User: The target is an ATP-grasp domain-containing protein from Nitrosopumilus sp.

Target sequence: MITGSEEVILGIKRDPSFGPVLMFGLGGIYVEIFKDISFGVAPLSYKEARKMIEKTSAYRILKGSRGRAPRDIDKIVDSLIRLGQLAIDYPQIQELDINPLFVLDEGQGSIIGDARMLLKN

Starting nanobody, numbered sequentially along the chain: QVQLVESGGGLVQAGGSLRLSCAASGINLRIIFVAWYRQDPGKQRALVARILDDSIIAYDDSVKGRFTISRDNAKNTVHLQMNSLKPEDTAVYYCNARDFITGQDYWGQGTQVTVSS

The two are predicted to dock like this:
């Protein structure tokens, strides 16, 4: 647990119909709820990745509130785009997830808590 | 326990329409991939349409422009609007939900669609 951060989940799974599909949502205990997750299809533009975040309840938490600065949403956007491109560049990647990603304050980046990858021959 | 229940099948004249519904319980369809499959006698199930969200949808070529898949997250249901039906659309239609994280598939019991000429 990293104090002063928010936990999110980023994932990629290859879908027969859509190709590499990105997932974004809140991490930690919210994984069991699975109520507010968004999807995108690689490759992602900046606008598409940002929209993935904005349409979840995580956005309200991440953008901050009175007395609390926003978290580094731009780092999440960059991470989603890069994960999407990674899946395009390496077709052998069938699944990859980062859970949790610890998102620090705006401009301070993020810390990978755990990452898992499944490859195909 | 997860249950998927299809409804809306039946007999219809060629050129007609049907609306299939898939009601889910024990699982939240918002976080899973949902699809409609069809099965002809003696054959494997074939994908008809798949939806992740309102903007990420795939259709089999034979149904594009005639069928529309949609989801109602408030009612935890997915629909397949089938327009301009043809005799070759006759099949048993199955709702499928796939958990994105675990890869687990869930299937309904199927609903018969019969299109007469």
């Amino acid at each position: 647990m990293i104090t002063g951060s928010e936990e999110v989940i980023l994932g990629i799974k290859r879908d027969p119909s859509f190709g590499p599909v990105l997932m974004f949502g809140l991490g930690g205990i919210y994984v069991e709820i699975f109520k507010d997750i968004s999807f995108g299809v690689a490759p992602l533009s900046y606008k598409e990745a940002r929209k993935m975040i904005e349409k979840t309840s995580a956005y309200r938490i991440l953008k901050g509130s009175r007395g609390r600065a926003p978290r580094d949403i731009d780092k999440i956007v960059d991470s989603l785009i890069r994960l999407g491109q990674l899946a395009i560049d390496y077709p052998q990647i069938q699944e990859l997830d980062i859970n949790p990603l610890f998102v620090l304050d705006e401009g301070q980046g993020s810390i990978i808590g755990d990452a898992r990858m499944l490859l195909k021959n | 326990q997860v249950q998927l229940v299809e409804s809306g099948g039946g007999l219809v004249q060629a050129g007609g329409s049907l609306r299939l519904s898939c009601a889910a319980s024990g699982i939240n369809l918002r976080i899973i991939f949902v699809a409609w499959y069809r099965q002809d006698p003696g054959k494997q199930r074939a994908l008809v349409a798949r939806i992740l969200d309102d903007s990420i949808i795939a259709y089999d070529d034979s149904v594009k422009g005639r069928f529309t898949i949609s989801r109602d997250n408030a009612k935890n249901t997915v629909h397949l609007q089938m327009n301009s039906l043809k005799p070759e659309d006759t099949a048993v239609y199955y709702c499928n939900a796939r958990d994105f994280i675990t890869g687990q598939d869930y299937w309904g019991q199927g609903t018969q669609v019969t299109v007469s000429s």

Every structure and effect on binding here is a model's prediction, not a measurement.

What do the nanobody mutations N28L, F33Y and D53W do?

Reply: This mutant is predicted to bind worse, so the starting design remains the incumbent. Originally, D53 forms a salt bridge with target K55, F33 rests on target F39, and N28 grazes target K35. Losing the charge pair may hurt, but the mutant has no reliable pose to show it.

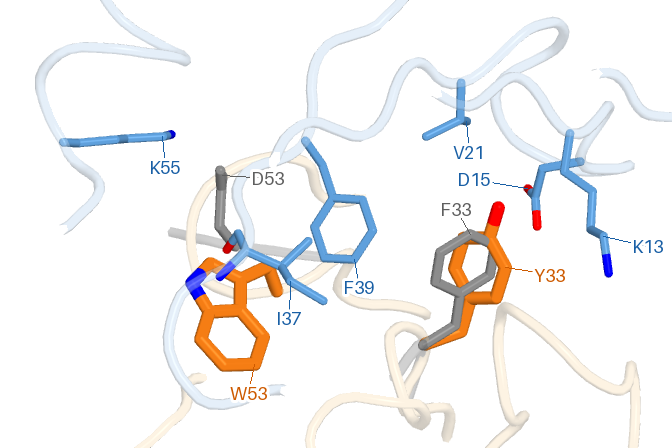
D53W and F33Y overlaid on the incumbent's pose near target F39 and K55, with old side chains gray, new ones orange and target residues blue. In every panel, a dashed line is a polar contact in that particular model; the text counts only contacts that most of the models share.

User: What about A58P, F100N and I101L?

Reply: Predicted affinity decreases sharply. In the incumbent, F100 lies against target K13, V21, M23 and F39, while A58 meets target F18 and I101 meets target F34. The new contacts are uncertain, but a small, polar asparagine probably suits F100's greasy surroundings poorly.

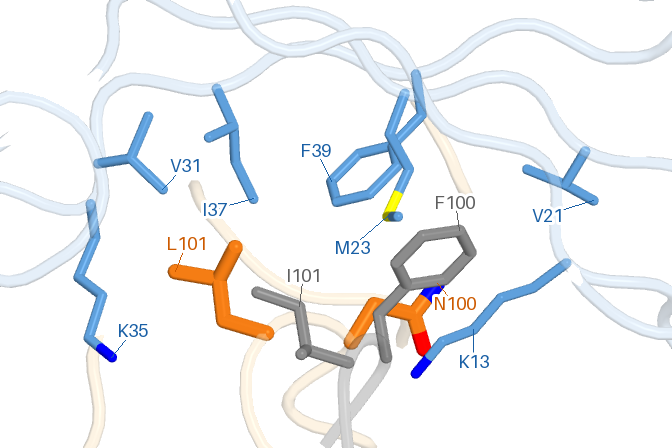
F100N and I101L near target K13, V21, M23 and F39.

User: And R50S with D99G?

Reply: The prediction is essentially unchanged, so neither is kept. Serine retains R50's hydrogen bond to target S17 and contact with target F18, but loses the salt bridge to target D15. Binder R98 picks up that bridge, perhaps compensating, and G99 gains a backbone hydrogen bond to target K13.

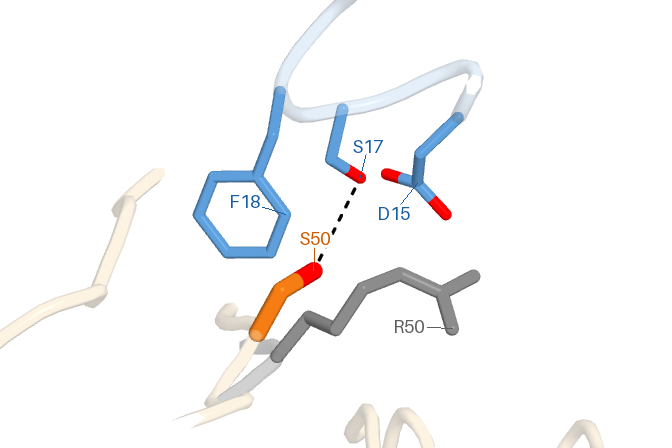
R50S beside target D15, S17 and F18.

User: How do R50P, I57Y and I101Q fare?

Reply: They come out far behind in the prediction. R50's bonds to target D15 and S17 are at stake, along with I101's contact with target F34; I57 only brushes target F18. No dependable pose emerges, though proline could distort the binder strand it enters.

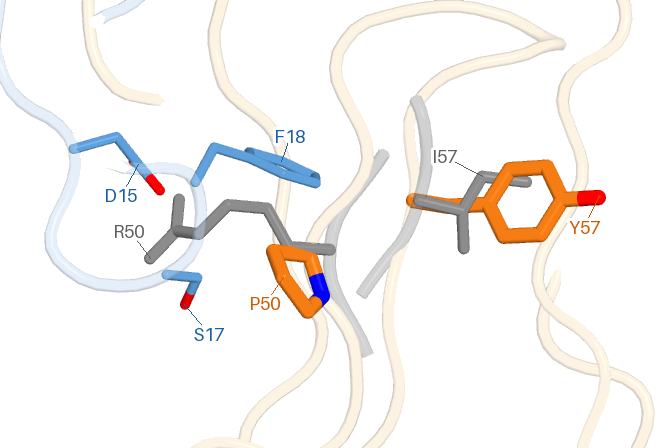
R50P and I57Y with target D15, S17 and F18.

User: What happens with I31W, R50N and F100W?

Reply: Predicted binding stays about level. W31 trades target F34 and I37 for K35. N50 keeps only target F18, and binder R98 again bridges to target D15. W100 holds target K13, M23 and F39, losing V21 but adding G11 and I12, which suggests room for another aromatic.

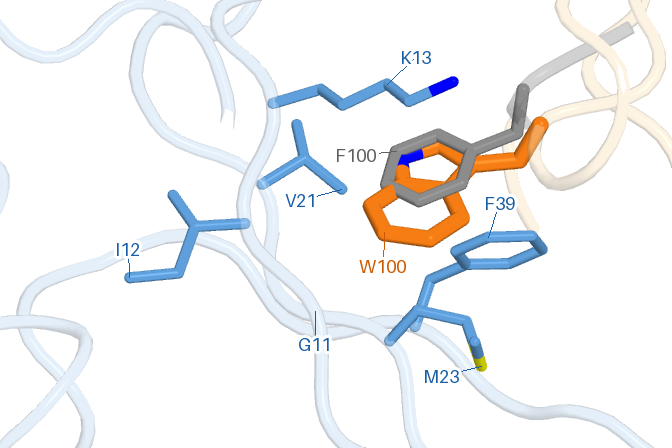
F100W among target G11, I12, K13, V21, M23 and F39.

User: What of I57M, F100I and G103V?

Reply: That is a predicted loss. I57 and G103 make only glancing contacts, so suspicion falls on F100: branched isoleucine may not cover target V21, M23 and F39 as a flat ring does. The mutant cannot be placed reliably enough to check.

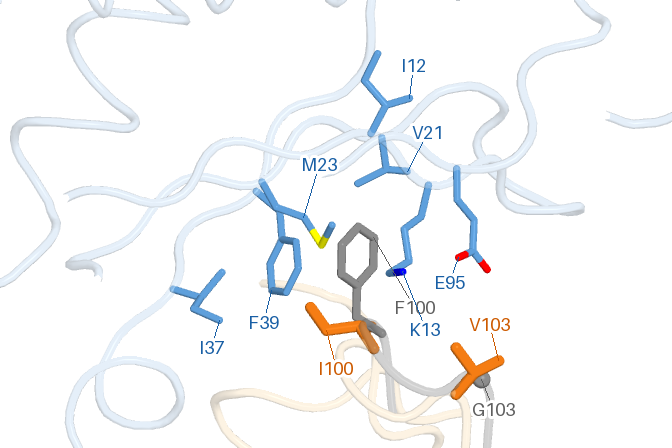
F100I and G103V near target K13, M23, F39 and E95.

User: How about F33Y, R50Y and D99T?

Reply: Predicted affinity decreases. Y50 cannot reproduce the salt bridge to target D15, and Y33 adds a hydroxyl to a ring that lay against target F39. D99 scarcely reached target K13. With the pose unresolved, either tyrosine is only a suspect.

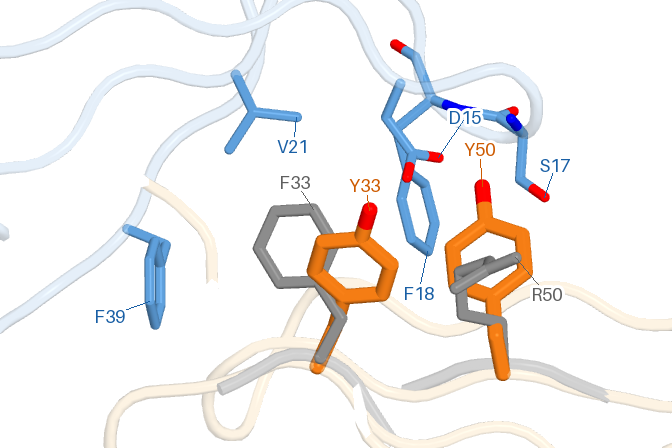
R50Y and F33Y overlaid on the incumbent's pose near target D15, F18 and F39.

User: And R30Y plus L52I?

Reply: They roughly tie with the incumbent in the prediction. I52 meets the same target F18, V21 and F39 as leucine, consistent with their similar size and hydrophobicity. Y30, like R30, only skims the region around target K35.

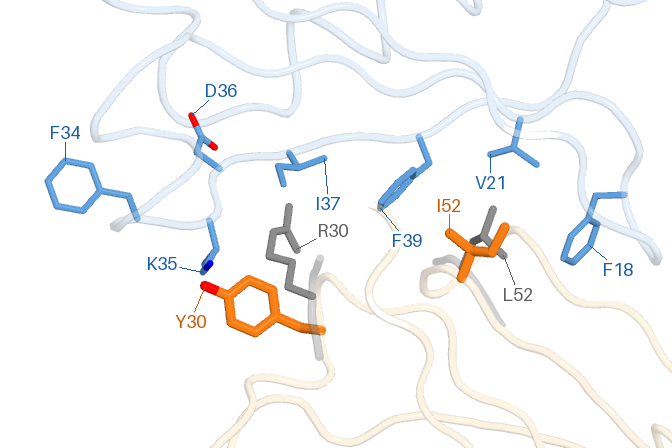
L52I and R30Y with target F18, V21, K35 and F39.

User: What do I56L and D99G do?

Reply: Predicted affinity hardly moves. L56 keeps target F18 and V41 but lets go of F39 and G40. Binder F33 also loses target F39, and binder L52 loses target F18. G99's new backbone hydrogen bond to target K13 may offset the thinner packing.

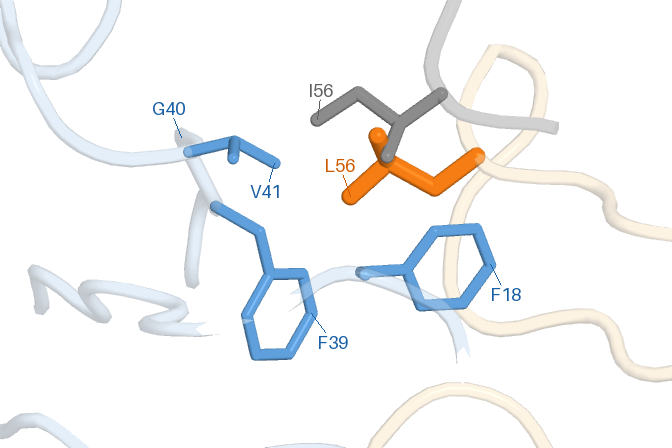
I56L beside target F18, F39, G40 and V41.

User: What about D99Y and T102S?

Reply: There is no appreciable predicted change. Y99 gives up a faint contact with target K13, while S102 grazes it as threonine did. Neither side chain appears to contribute much.

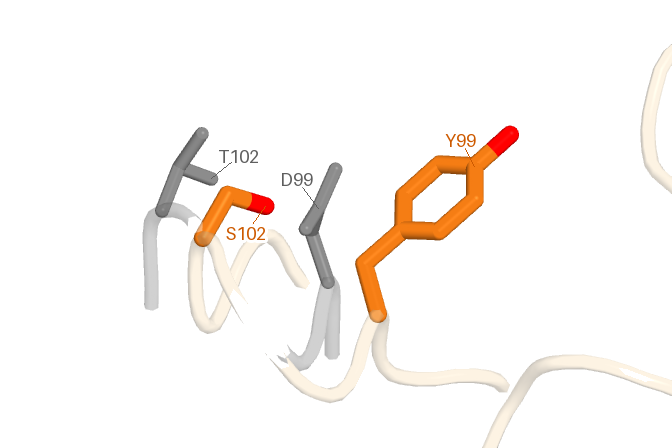
D99Y and T102S, with no target residue close enough to draw.

User: How do G103S and D105E fare?

Reply: They bring a predicted gain, and this mutant becomes the incumbent. G103 brushed target K13; S103 lightly touches target E95 as well, and its hydroxyl may suit those charged neighbours. Binder position 105 has no steady contact before or after. Neither mutation can be credited alone.

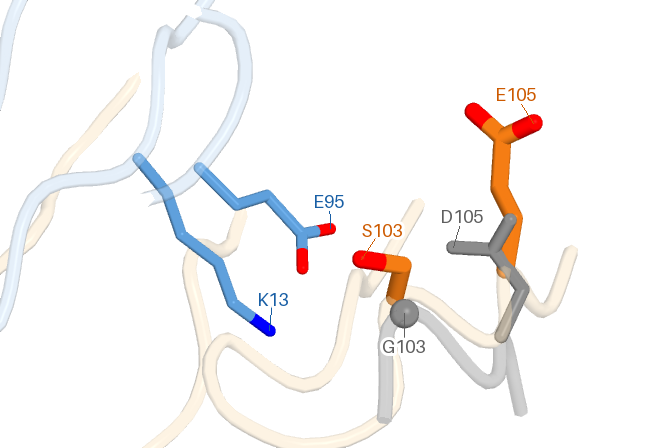
G103S and D105E with target K13 and E95.

User: What happens with F33R and I57V?

Reply: The mutant comes out behind in the prediction. In this incumbent F33 lies against target D15, and I57 just reaches target F18. Arginine might seem a natural partner for aspartate, but no trustworthy pose results; the ring's packing may matter more.

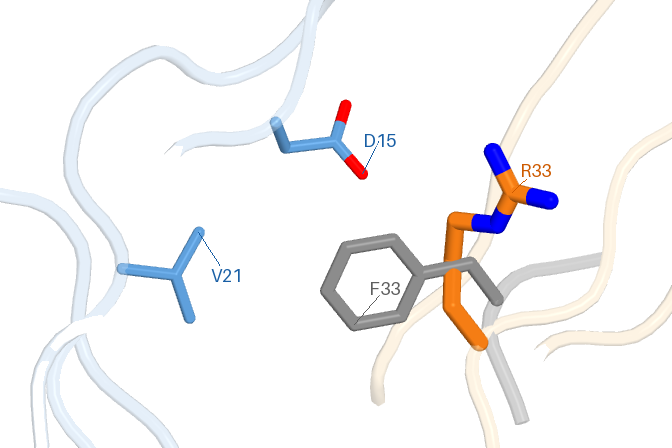
F33R near target D15 and V21.

User: And I56E with F100K?

Reply: The predicted loss is large. I56 sits against target F18, F39 and V41, and F100 covers target V21, M23 and F39. The new arrangement is uncertain, but burying charges on these nonpolar surfaces is probably costly because they must shed their water.

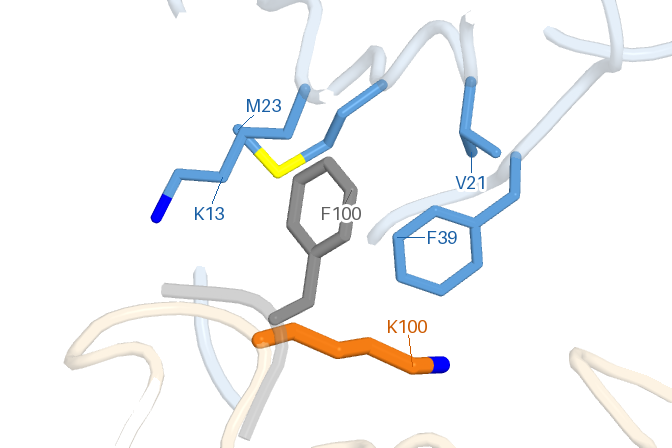
F100K overlaid on the incumbent's pose among target K13, V21, M23 and F39.

User: What of I57W and S103Y?

Reply: This mutant is predicted to bind far worse. I57 lightly touches target F18, as S103 does target K13 and E95. Bulky rings may not fit at these margins, although there is no reliable pose to confirm crowding.

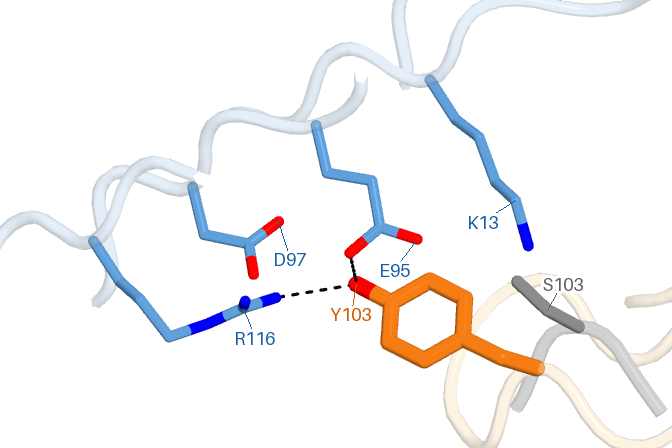
S103Y near target K13, E95, D97 and R116.

User: How about F33W and L52M?

Reply: Predicted affinity decreases. W33 extends from target D15 to K13, V21 and F39, while M52 keeps leucine's contacts with target F18, V21 and F39. These contacts do not explain the loss: touching more residues need not mean fitting better.

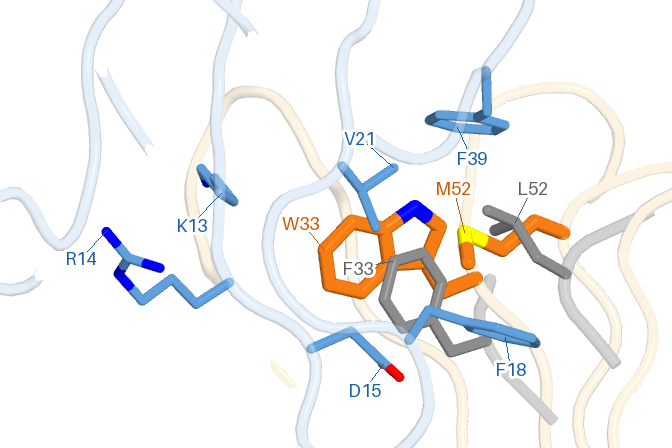
L52M and F33W with target K13, D15, F18, V21 and F39.

User: What do R50G and L52N do?

Reply: They fall far behind in the prediction. Glycine removes the side chain that engaged target D15, S17 and F18, and asparagine puts a polar amide where leucine met target F18, V21 and F39. Both could contribute, but the mutant's placement is unresolved.

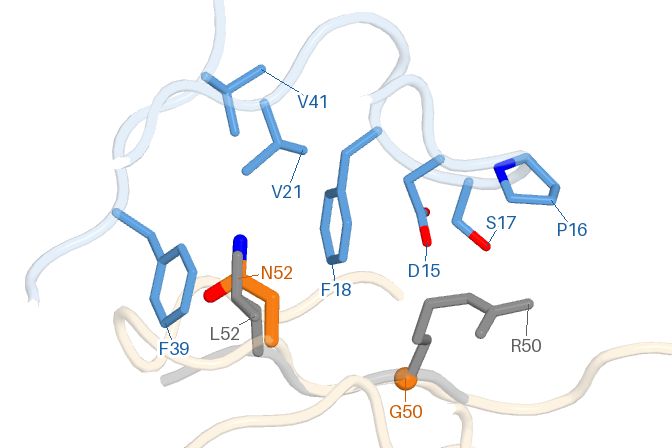
R50G and L52N overlaid on the incumbent's pose near target D15, F18, V21 and F39.

User: And N28S, I32S and D99H?

Reply: Predicted affinity increases greatly, making this the incumbent. None of these positions steadily contacts the target before or after, but binder F33 gains packing against target K13 and F18. The mutations may act indirectly by reshaping the loops, and their separate shares are unknown.

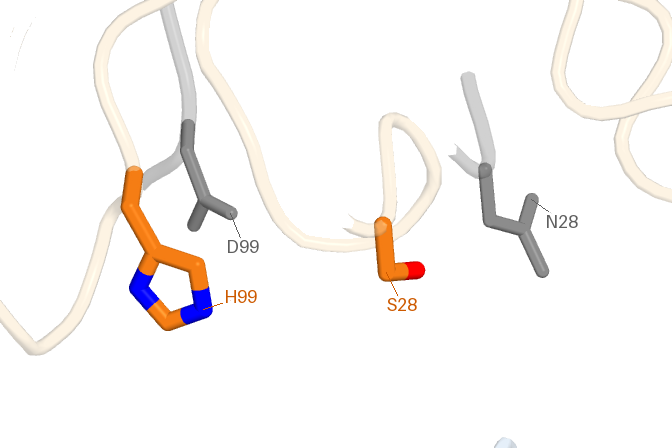
N28S and D99H, with no target residue within drawing range.

User: What about L52M with F100K?

Reply: That gives a large predicted loss. L52 meets target V21 and F39, both also covered by F100. The new contacts cannot be trusted, but lysine on this hydrophobic patch is again a likely problem. L52M has also appeared in a losing mutant, so it may share the blame.

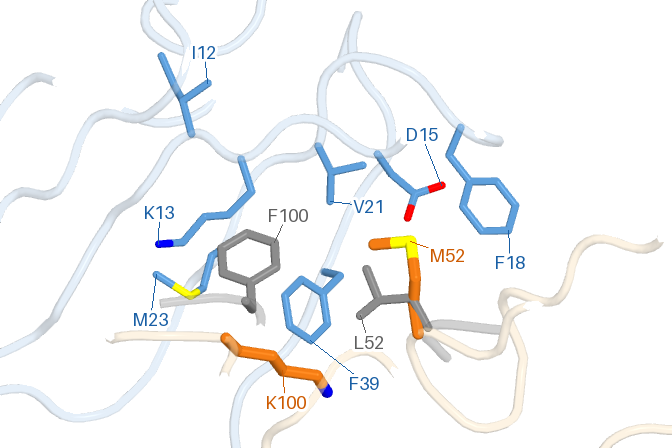
F100K and L52M near target K13, V21, M23 and F39.

User: How do R30G and I101L fare?

Reply: Predicted binding is about the same, and the incumbent stays. G30 loses arginine's hydrogen bonds to the backbone of target K35 and I37. L101 exchanges a backbone hydrogen bond to target K13 and packing against target M23 for light touches. Binder I31 gains contact with target K35, possibly compensating.

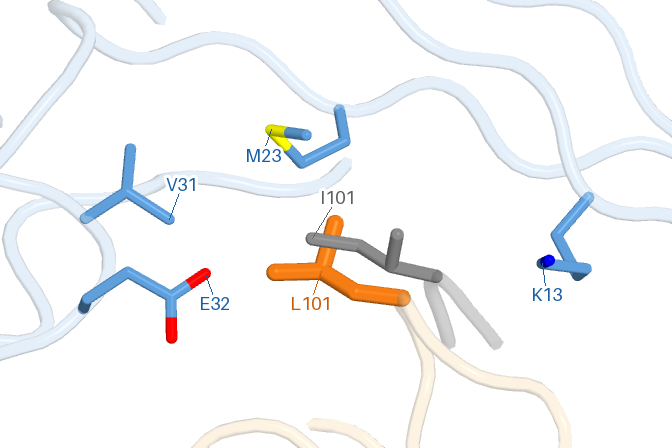
I101L near target K13, M23, V31 and E32.

User: Which design is best overall, and what does this target want?

Reply: The design carrying N28S, I32S, D99H, G103S and D105E is predicted to bind far better than the start, with a confidently modelled interface.

Its sequence: QVQLVESGGGLVQAGGSLRLSCAASGISLRISFVAWYRQDPGKQRALVARILDDSIIAYDDSVKGRFTISRDNAKNTVHLQMNSLKPEDTAVYYCNARHFITSQEYWGQGTQVTVSS

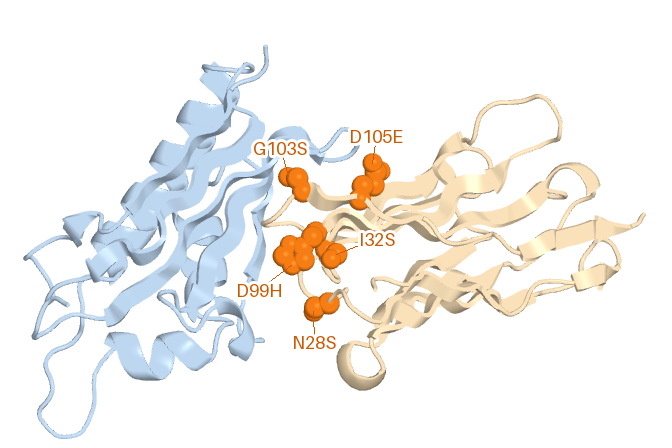
The whole final complex, target pale blue and binder pale orange, with side chains that differ from the start as orange spheres.

The predictions favor hydrophobic cover for target F18, V21, M23, F39 and V41. On the binder, that means phenylalanine at 33, leucine or isoleucine at 52 and 56, and an aromatic at 100, where the backbone also bonds to target K13.

Around this core, they favor polar partners. In the final model, binder R50 and R98 pair with target D15, binder D53 pairs with target K55, and the small binder S103 hydrogen-bonds to target K13 and E95. Serine or asparagine at binder 50 is tolerated in mutants where R98 takes over the bridge. Binder S28, S32 and H99 are favored as a group despite lacking steady contacts.

Judging from combined mutations, the predictions favor avoiding charged or small polar residues in the binder's hydrophobic core, replacements for F33, proline, glycine or tyrosine at 50, and bulky rings at 57 and 103.